Interviewer: What chemical problem does this site pose?

Designer: On this face of 7,8-dihydroneopterin aldolase from Bacteroidota, hydrophobic side chains lie among charged and polar groups. A binder has to cover the greasy parts while replacing the hydrogen bonds that the polar parts make with water. Every structure and outcome here is an in silico prediction, with nothing measured.

Interviewer: The target sequence is: MGKIYVEGAKIYAYHGCFKEETLIGTNFIVDIELDVDLSAAAKSDSLADTVNYQTVFQLVNQEMQTPSKLLEHVADRCITALFDEFETINEINFKVSKLNPPLGGHIDAVSVRLIRER

The starting minibinder, 72 residues long, is: GEEEGLSEEEKEEKRVNIRALQYLLDIFRNQPREYLPGPEQNFRKIRQRLRNQFRNSPRVQRLLREVEEAIQ

The two are predicted to dock like this:
Amino acid sequence: MGKIYVEGAKIYAYHGCFKEETLIGTNFIVDIELDVDLSAAAKSDSLADTVNYQTVFQLVNQEMQTPSKLLEHVADRCITALFDEFETINEINFKVSKLNPPLGGHIDAVSVRLIRER
Amino acid sequence: GEEEGLSEEEKEEKRVNIRALQYLLDIFRNQPREYLPGPEQNFRKIRQRLRNQFRNSPRVQRLLREVEEAIQ
Repeated sequence: MGKIYVEGAKIYAYHGCFKEETLIGTNFIVDIELDVDLSAAAKSDSLADTVNYQTVFQLVNQEMQTPSKLLEHVADRCITALFDEFETINEINFKVSKLNPPLGGHIDAVSVRLIRER
Repeated sequence: GEEEGLSEEEKEEKRVNIRALQYLLDIFRNQPREYLPGPEQNFRKIRQRLRNQFRNSPRVQRLLREVEEAIQ
């Protein structure tokens, strides 16, 4: 078993419950850990035998462009999309962080982490 | 001397846009510089509309100037 990480993916998006959030947006940071059996890819050197991190980022970025009210909801959509695309993923640890939430400037970020097994 | 001619809906829209400009200013002041191209592009898409729509609001015009200066 192995792990693939996509770390510090910066995505501009419009998630939130406040009108200024949906109008202005902000930067979000996404961190993903995928539990995957990498033994075949390690031997074959074939992209077809692994989880392509470019595709992982593209799917997540695509989901992030549809606004959600809750970080939990967008995380759930992203995890579902990743499981649907990659049958070889066994577990996903997905963290999404919203920078500068409109809470009077007292908080640098708020984050949700979901961990889901297939 | 009141806000004659403004409906409650127009007053609420003004308040939302004031909060939006304040939020942009917070982002520009507090996020790392490498993160600011997105917020800057978004502001540039809306700034002319806000300038025209709220031309009679000194508060909105001042906030627009403050965001412009924060981009510099």

How do they meet?

Designer: The binder's first helix lies against target Lys19, Glu20 and Ile24, with a salt bridge from binder Arg19 to Glu20. The following loop and second helix reach target Asn100, Asn27, Lys10 and Tyr12.

Interviewer: Take the binder mutations p.Tyr23Arg/p.Leu24Ile, in the first helix. What happens?

Designer: Both original residues touch target Ile24, and Tyr23 also contacts target Glu20, Glu21 and Pro102 and hydrogen-bonds to the Asn100 backbone. Computed binding goes down. Isoleucine keeps its contact, while arginine bonds to the target backbone at Gly25 and Asn100 but loses Glu21 and Pro102. A flat ring probably covers this patch better.

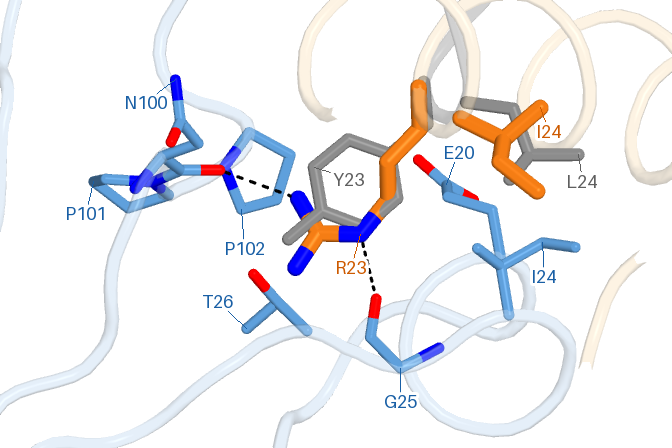
The p.Tyr23Arg/p.Leu24Ile mutations near target Glu20, Ile24 and Asn100, with old side chains gray, new ones orange and target residues blue. In every panel, a dashed line is a polar contact in that particular model; only those that persist from model to model count as bonds in the text.

Interviewer: What about p.Gln22Glu/p.Pro37Ala?

Designer: These positions, in the first and second helices, have no lasting contact with the target. Computed binding is essentially unchanged. Neither replacement engages the target, which may explain the tolerance.

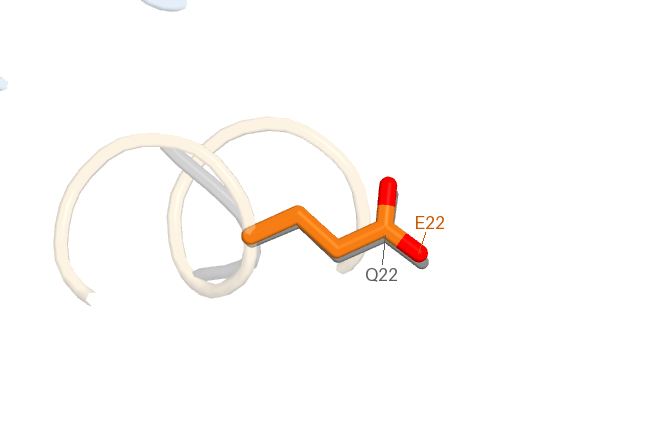
The p.Gln22Glu mutation, with no target residue close enough to show.

Interviewer: And p.Ile27Tyr/p.Gln31Asn?

Designer: Binder Ile27, in the first helix, grazes target Ile24, Gly25, Thr26 and Asn100. Gln31, in the binder's loop, hydrogen-bonds to target Thr26, Asn27 and Asn100. The mutant is predicted to bind far more weakly. It cannot be placed reliably, so I can only suggest that tyrosine crowds the site or that the shorter amide misses its partners.

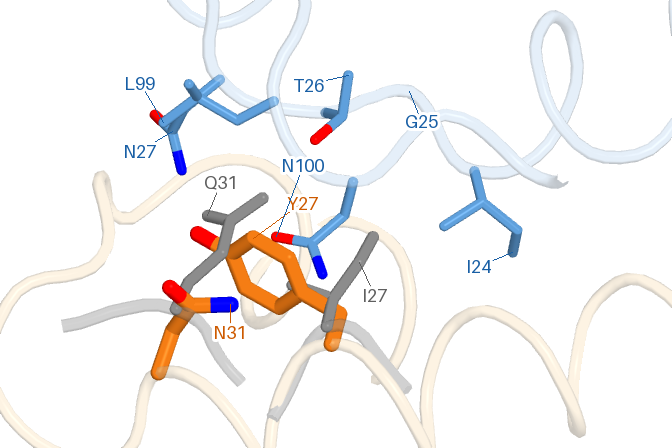
The p.Ile27Tyr/p.Gln31Asn mutant laid onto the parent's pose, near target Thr26, Asn27 and Asn100.

Interviewer: How does p.Ala20Gly/p.Asp26Glu fare?

Designer: In the first helix, Ala20 rests on target Ile24, and Asp26 brushes target Asn100 and Gly105. The mutant performs about like the parent sequence in silico. Glycine only skims target Glu20, Leu23 and Ile24, and glutamate skims target Gly105 and His106. The two effects could be small, or could cancel.

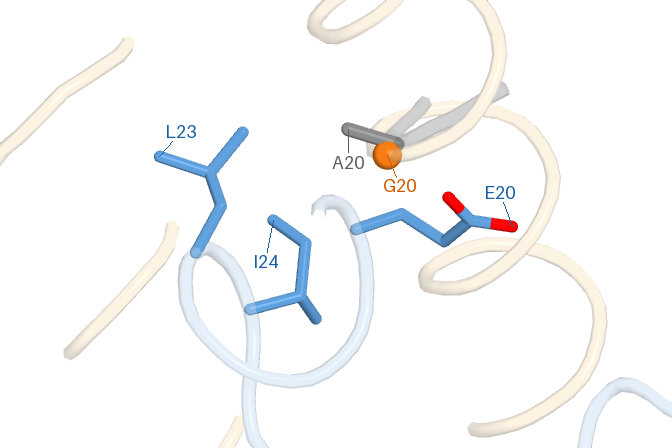
The p.Ala20Gly mutation beside target Glu20, Leu23 and Ile24.

Interviewer: What does p.Tyr23Arg do alone?

Designer: It removes the ring that spans target Glu20, Glu21, Ile24 and Pro102, and it is predicted to destabilize the complex. Arginine retains only the contact with target Ile24 and the bond to the Asn100 backbone. It forms no salt bridge with the nearby glutamates, so little seems to repay the lost packing.

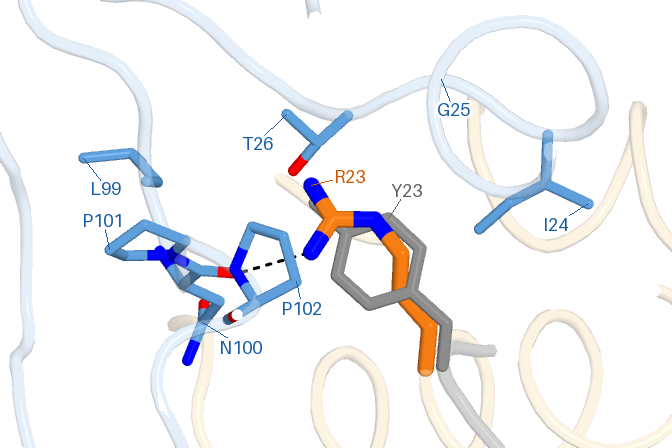
The p.Tyr23Arg mutation near target Ile24, Asn100 and Pro102.

Interviewer: What about p.Tyr35Met/p.Leu50Val, in the second helix?

Designer: Tyr35 lies against target Lys10, Asn27 and Leu99, and its backbone hydrogen-bonds to that asparagine. Leu50 has no regular target partner. Computed binding goes up sharply, and this becomes the parent sequence. Methionine keeps the same contacts and valine adds none, so the contacts don't explain the gain. Flexible methionine may fit better between the lysine's hydrocarbon stem and the leucine, but either mutation could be responsible.

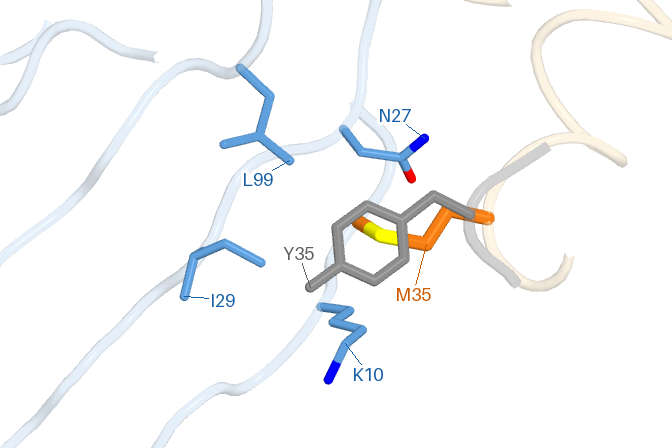
The p.Tyr35Met mutation among target Lys10, Asn27, Ile29 and Leu99.

Interviewer: And p.Asn42Ala, in the same helix?

Designer: Asn42 hydrogen-bonds to target Tyr12, Tyr14 and the Ile24 backbone. Computed binding holds about level, and the mutation is not kept. Alanine sits against target Ile24 instead. Perhaps those bonds earn little more than the cost of taking their polar groups out of water.

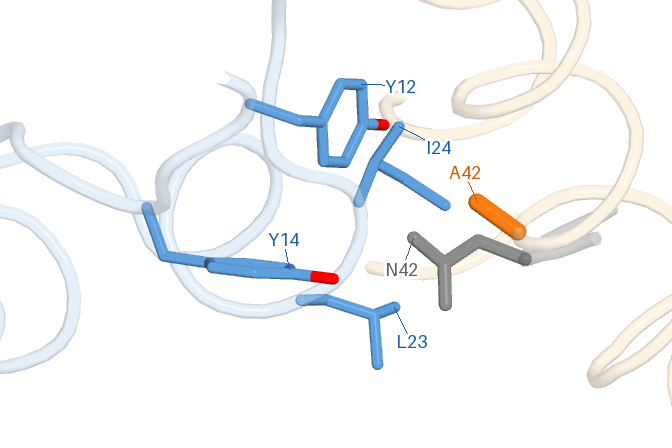
The p.Asn42Ala mutation near target Tyr12, Tyr14 and Ile24.

Interviewer: What happens with p.Gln53Lys?

Designer: Gln53, farther along the second helix, makes no persistent target contact. The mutant underperforms in silico. Lysine makes none either, so the interface offers no explanation.

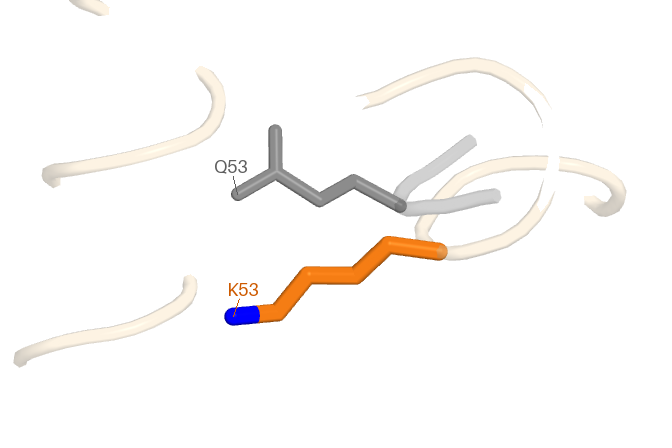
The p.Gln53Lys mutation, with no target residue in range.

Interviewer: How about p.Val16Met/p.Leu24Ile?

Designer: In the first helix, Val16 leans on target Lys19, and Leu24 on target Ile24. Computed binding goes down steeply. Methionine moves to target Leu23 while isoleucine keeps its partner, and new hydrogen bonds join binder Tyr23 and Asp26 to the target. The changed shapes may seat the helix less well, though I can't separate their effects.

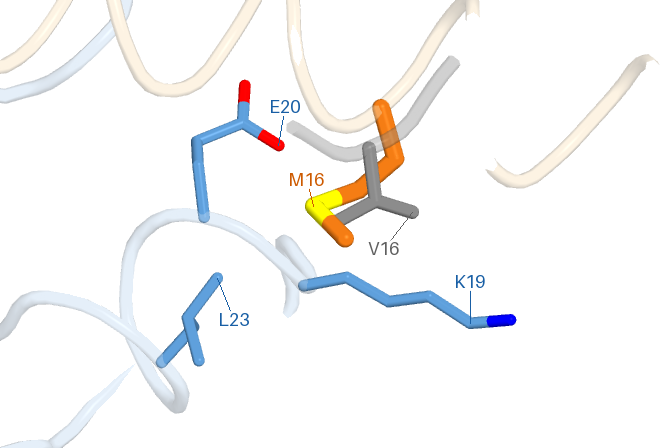
The p.Val16Met mutation beside target Lys19, Glu20 and Leu23.

Interviewer: And p.Gln31Gly/p.Met35Tyr?

Designer: Gln31 bonds to target Thr26, Asn27 and Asn100, while Met35 covers target Lys10, Asn27 and Leu99. The pair is predicted to destabilize the complex greatly. Tyrosine keeps methionine's contacts and binder Ile46 gains target Leu23, but glycine merely grazes target Asn100. Losing the amide's bonds is a plausible cause, although the return to tyrosine may contribute.

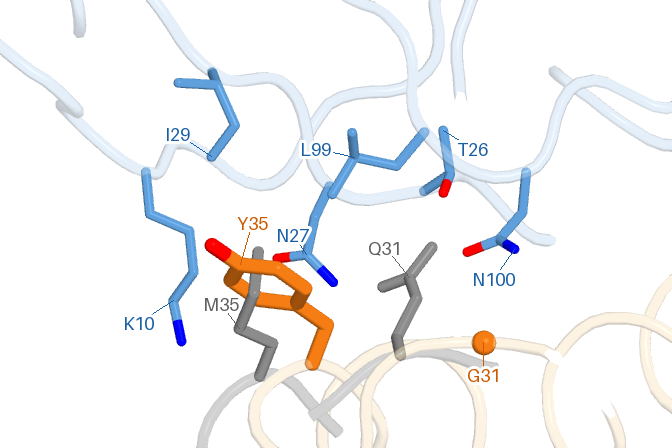
The p.Gln31Gly/p.Met35Tyr mutations near target Lys10, Thr26, Asn27, Leu99 and Asn100.

Interviewer: What does p.Val60Ile do?

Designer: Val60 sits in the third helix, without a steady target partner. The mutant is predicted to bind much more weakly. Isoleucine has no partner either, and binder Asp26 gains a bond to target Asn100, neither of which explains the loss. The extra carbon might disturb the binder's own packing.

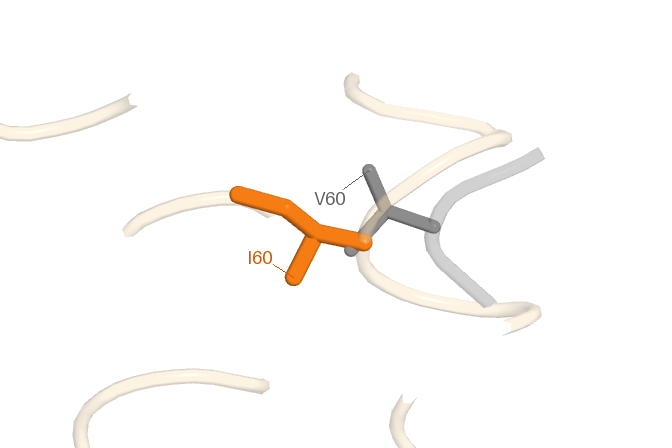
The p.Val60Ile mutation, with no target residue near enough to draw.

Interviewer: What about p.Ala20Gly by itself?

Designer: Alanine's methyl group meets target Ile24. Without it, computed binding goes down a long way. Glycine hardly reaches target Glu20 and Ile24, although binder Asp26 gains a bond to target Asn100. Lost packing and a floppier helix may be responsible. Glycine is tolerated alongside p.Asp26Glu in the starting sequence, however, so its cost appears to depend on context.

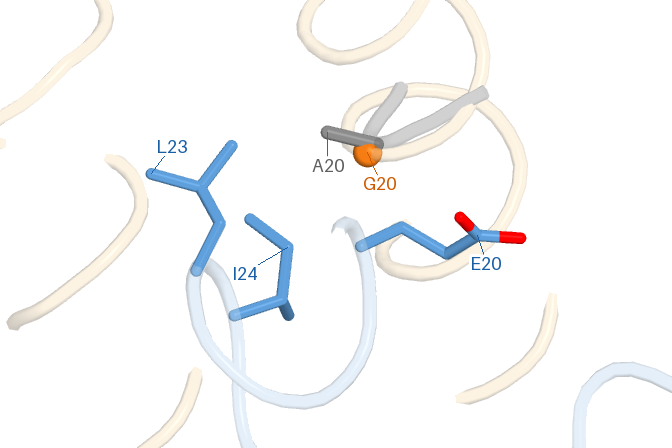
The p.Ala20Gly mutation facing target Glu20, Leu23 and Ile24.

Interviewer: And p.Ala20Tyr?

Designer: That replaces the methyl against target Ile24 with a large aromatic group. The mutant underperforms by a wide margin in silico. No trustworthy arrangement of the complex emerges, possibly because the helix lies too close to the target to admit a ring.

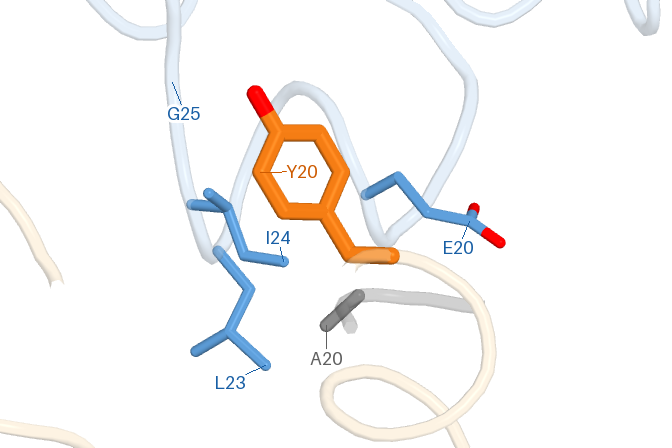
The p.Ala20Tyr mutation with target Glu20, Leu23, Ile24 and Gly25.

Interviewer: How does p.Pro39Arg fare?

Designer: Pro39, in the second helix, rests against target Tyr12. Computed binding goes down heavily. Arginine still touches that tyrosine, so the difference may lie in how well proline's compact ring fits an aromatic face, or in how it restrains the backbone.

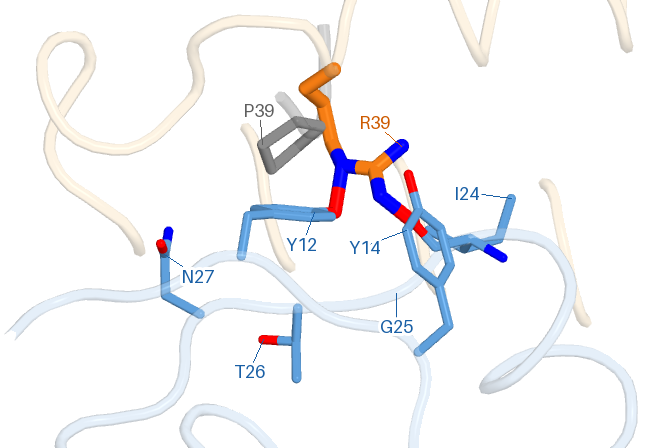
The p.Pro39Arg mutation near target Tyr12, Tyr14 and Asn27.

Interviewer: What does p.Tyr23Arg do in this parent sequence?

Designer: The tyrosine still covers target Glu20, Glu21, Ile24 and Pro102. The mutant is predicted to bind more weakly. Arginine contacts target Ile24 and Thr26 and bonds to the Gly25 and Asn100 backbones, while binder Val16 and Asp26 pick up contacts. These apparently fail to replace the ring's coverage.

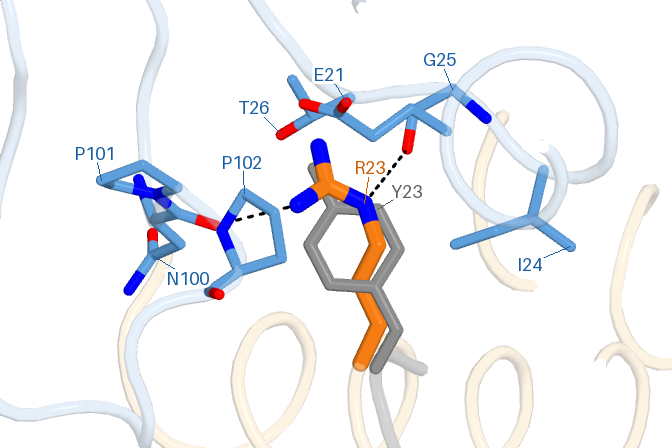
The p.Tyr23Arg mutation among target Glu21, Ile24, Thr26 and Pro102.

Interviewer: And p.Ile27Ser?

Designer: Ile27 now sits against target Thr26. The mutation is predicted to destabilize the complex. Serine hydrogen-bonds to target Asn100, which binder Tyr23 also presses against, but binder Gln31 loses its bonds to target Thr26, Asn27 and Asn100. Isoleucine may help hold that glutamine in position.

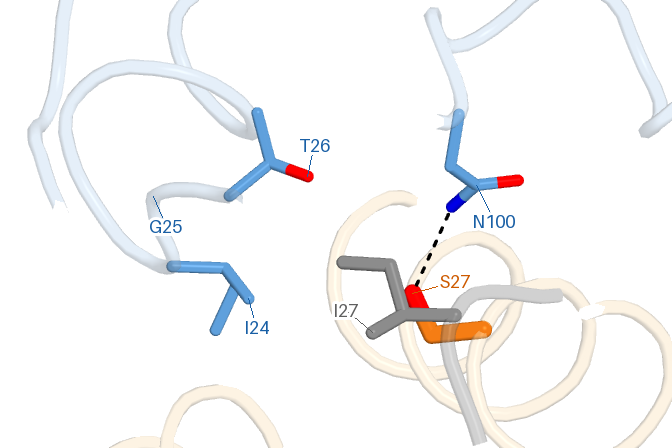
The p.Ile27Ser mutation beside target Thr26 and Asn100.

Interviewer: What about p.Asn56Asp?

Designer: Asn56 lies in the loop before the third helix, with no sustained target contact. The mutant is predicted to bind more tightly and becomes the parent sequence. Aspartate also stays off the target, but binder Tyr23 now touches target Gly25 and bonds to its backbone. An indirect effect of loop shape or charge is possible, though the contacts don't establish one.

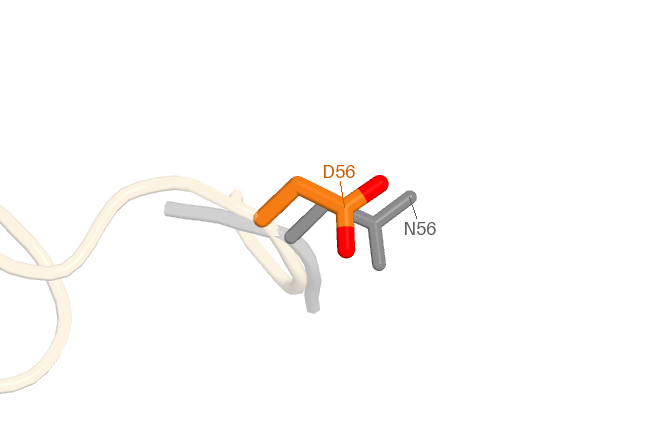
The p.Asn56Asp mutation, with no target residue close enough to appear.

Interviewer: How does p.Tyr23Arg behave on that background?

Designer: Here the tyrosine contacts target Glu20, Glu21, Ile24, Gly25 and Pro102. Computed binding goes down sharply. Arginine again meets target Ile24 and Thr26 and bonds to the Gly25 and Asn100 backbones. Binder Ile27 and Asn42 gain packing, but Asn42 loses its bond to the target Ile24 backbone. As before, the ring's fit seems hard to replace.

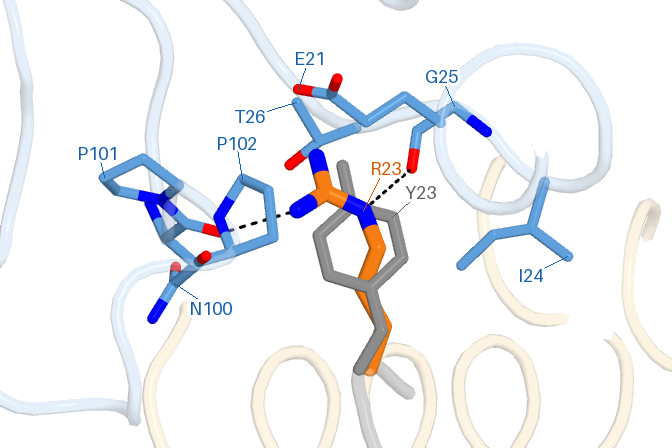
The p.Tyr23Arg mutation near target Ile24, Gly25, Thr26 and Asn100.

Interviewer: And p.Tyr23Trp/p.Met35Tyr?

Designer: Tyr23 covers that same patch, and Met35 lies on target Lys10, Asn27 and Leu99. The mutant underperforms in silico. Tryptophan extends to target Thr26 and Pro101 and bonds to the Asn100 backbone instead of Gly25. The new tyrosine keeps methionine's partners, and binder Val16 and Ile46 gain contacts. Touching more residues need not mean fitting better, but either mutation could carry the penalty.

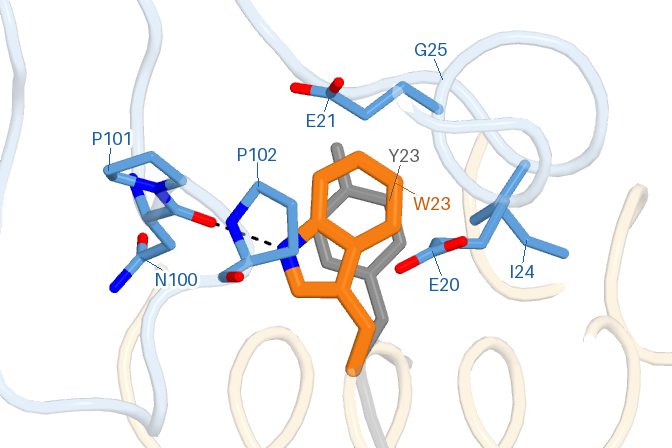
The p.Tyr23Trp mutation among target Glu20, Glu21, Ile24, Pro101 and Pro102.

Interviewer: Which design comes out best overall?

Designer: The one carrying p.Tyr35Met/p.Leu50Val/p.Asn56Asp. It is predicted to bind far more tightly than the start, with a confidently modelled interface. Its sequence is: GEEEGLSEEEKEEKRVNIRALQYLLDIFRNQPREMLPGPEQNFRKIRQRVRNQFRDSPRVQRLLREVEEAIQ

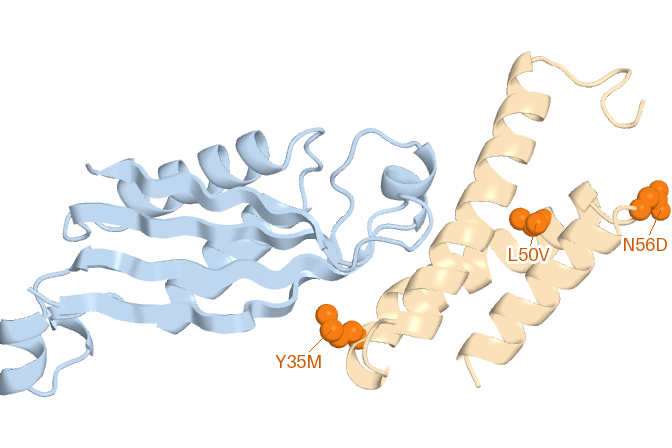
The whole final complex, with the target pale blue, the binder pale orange and side chains that differ from the start as orange spheres.

Interviewer: So what does this target want from a binder?

Designer: The predictions favor hydrophobic cover around target Ile24, from a small alanine at binder position 20, a tyrosine at 23 and a leucine at 24. Beside them, binder Val16 meets target Lys19, and binder Arg19, never varied, pairs with target Glu20. They also favor binder Ile27 next to Gln31, whose amide reaches target Thr26, Asn27 and Asn100, and binder Pro39 against target Tyr12. Methionine at binder position 35 is favored together with valine at 50, while position 42 accepts asparagine or alanine.

In the binder, they argue against arginine at 23 or 39, serine at 27, and tyrosine at 20, where glycine is also risky. Shortening Gln31 looks unfavorable, though it is seen only in double mutants. Positions off the interface need care too: computed binding goes up with aspartate at 56, and down with lysine at 53 or isoleucine at 60.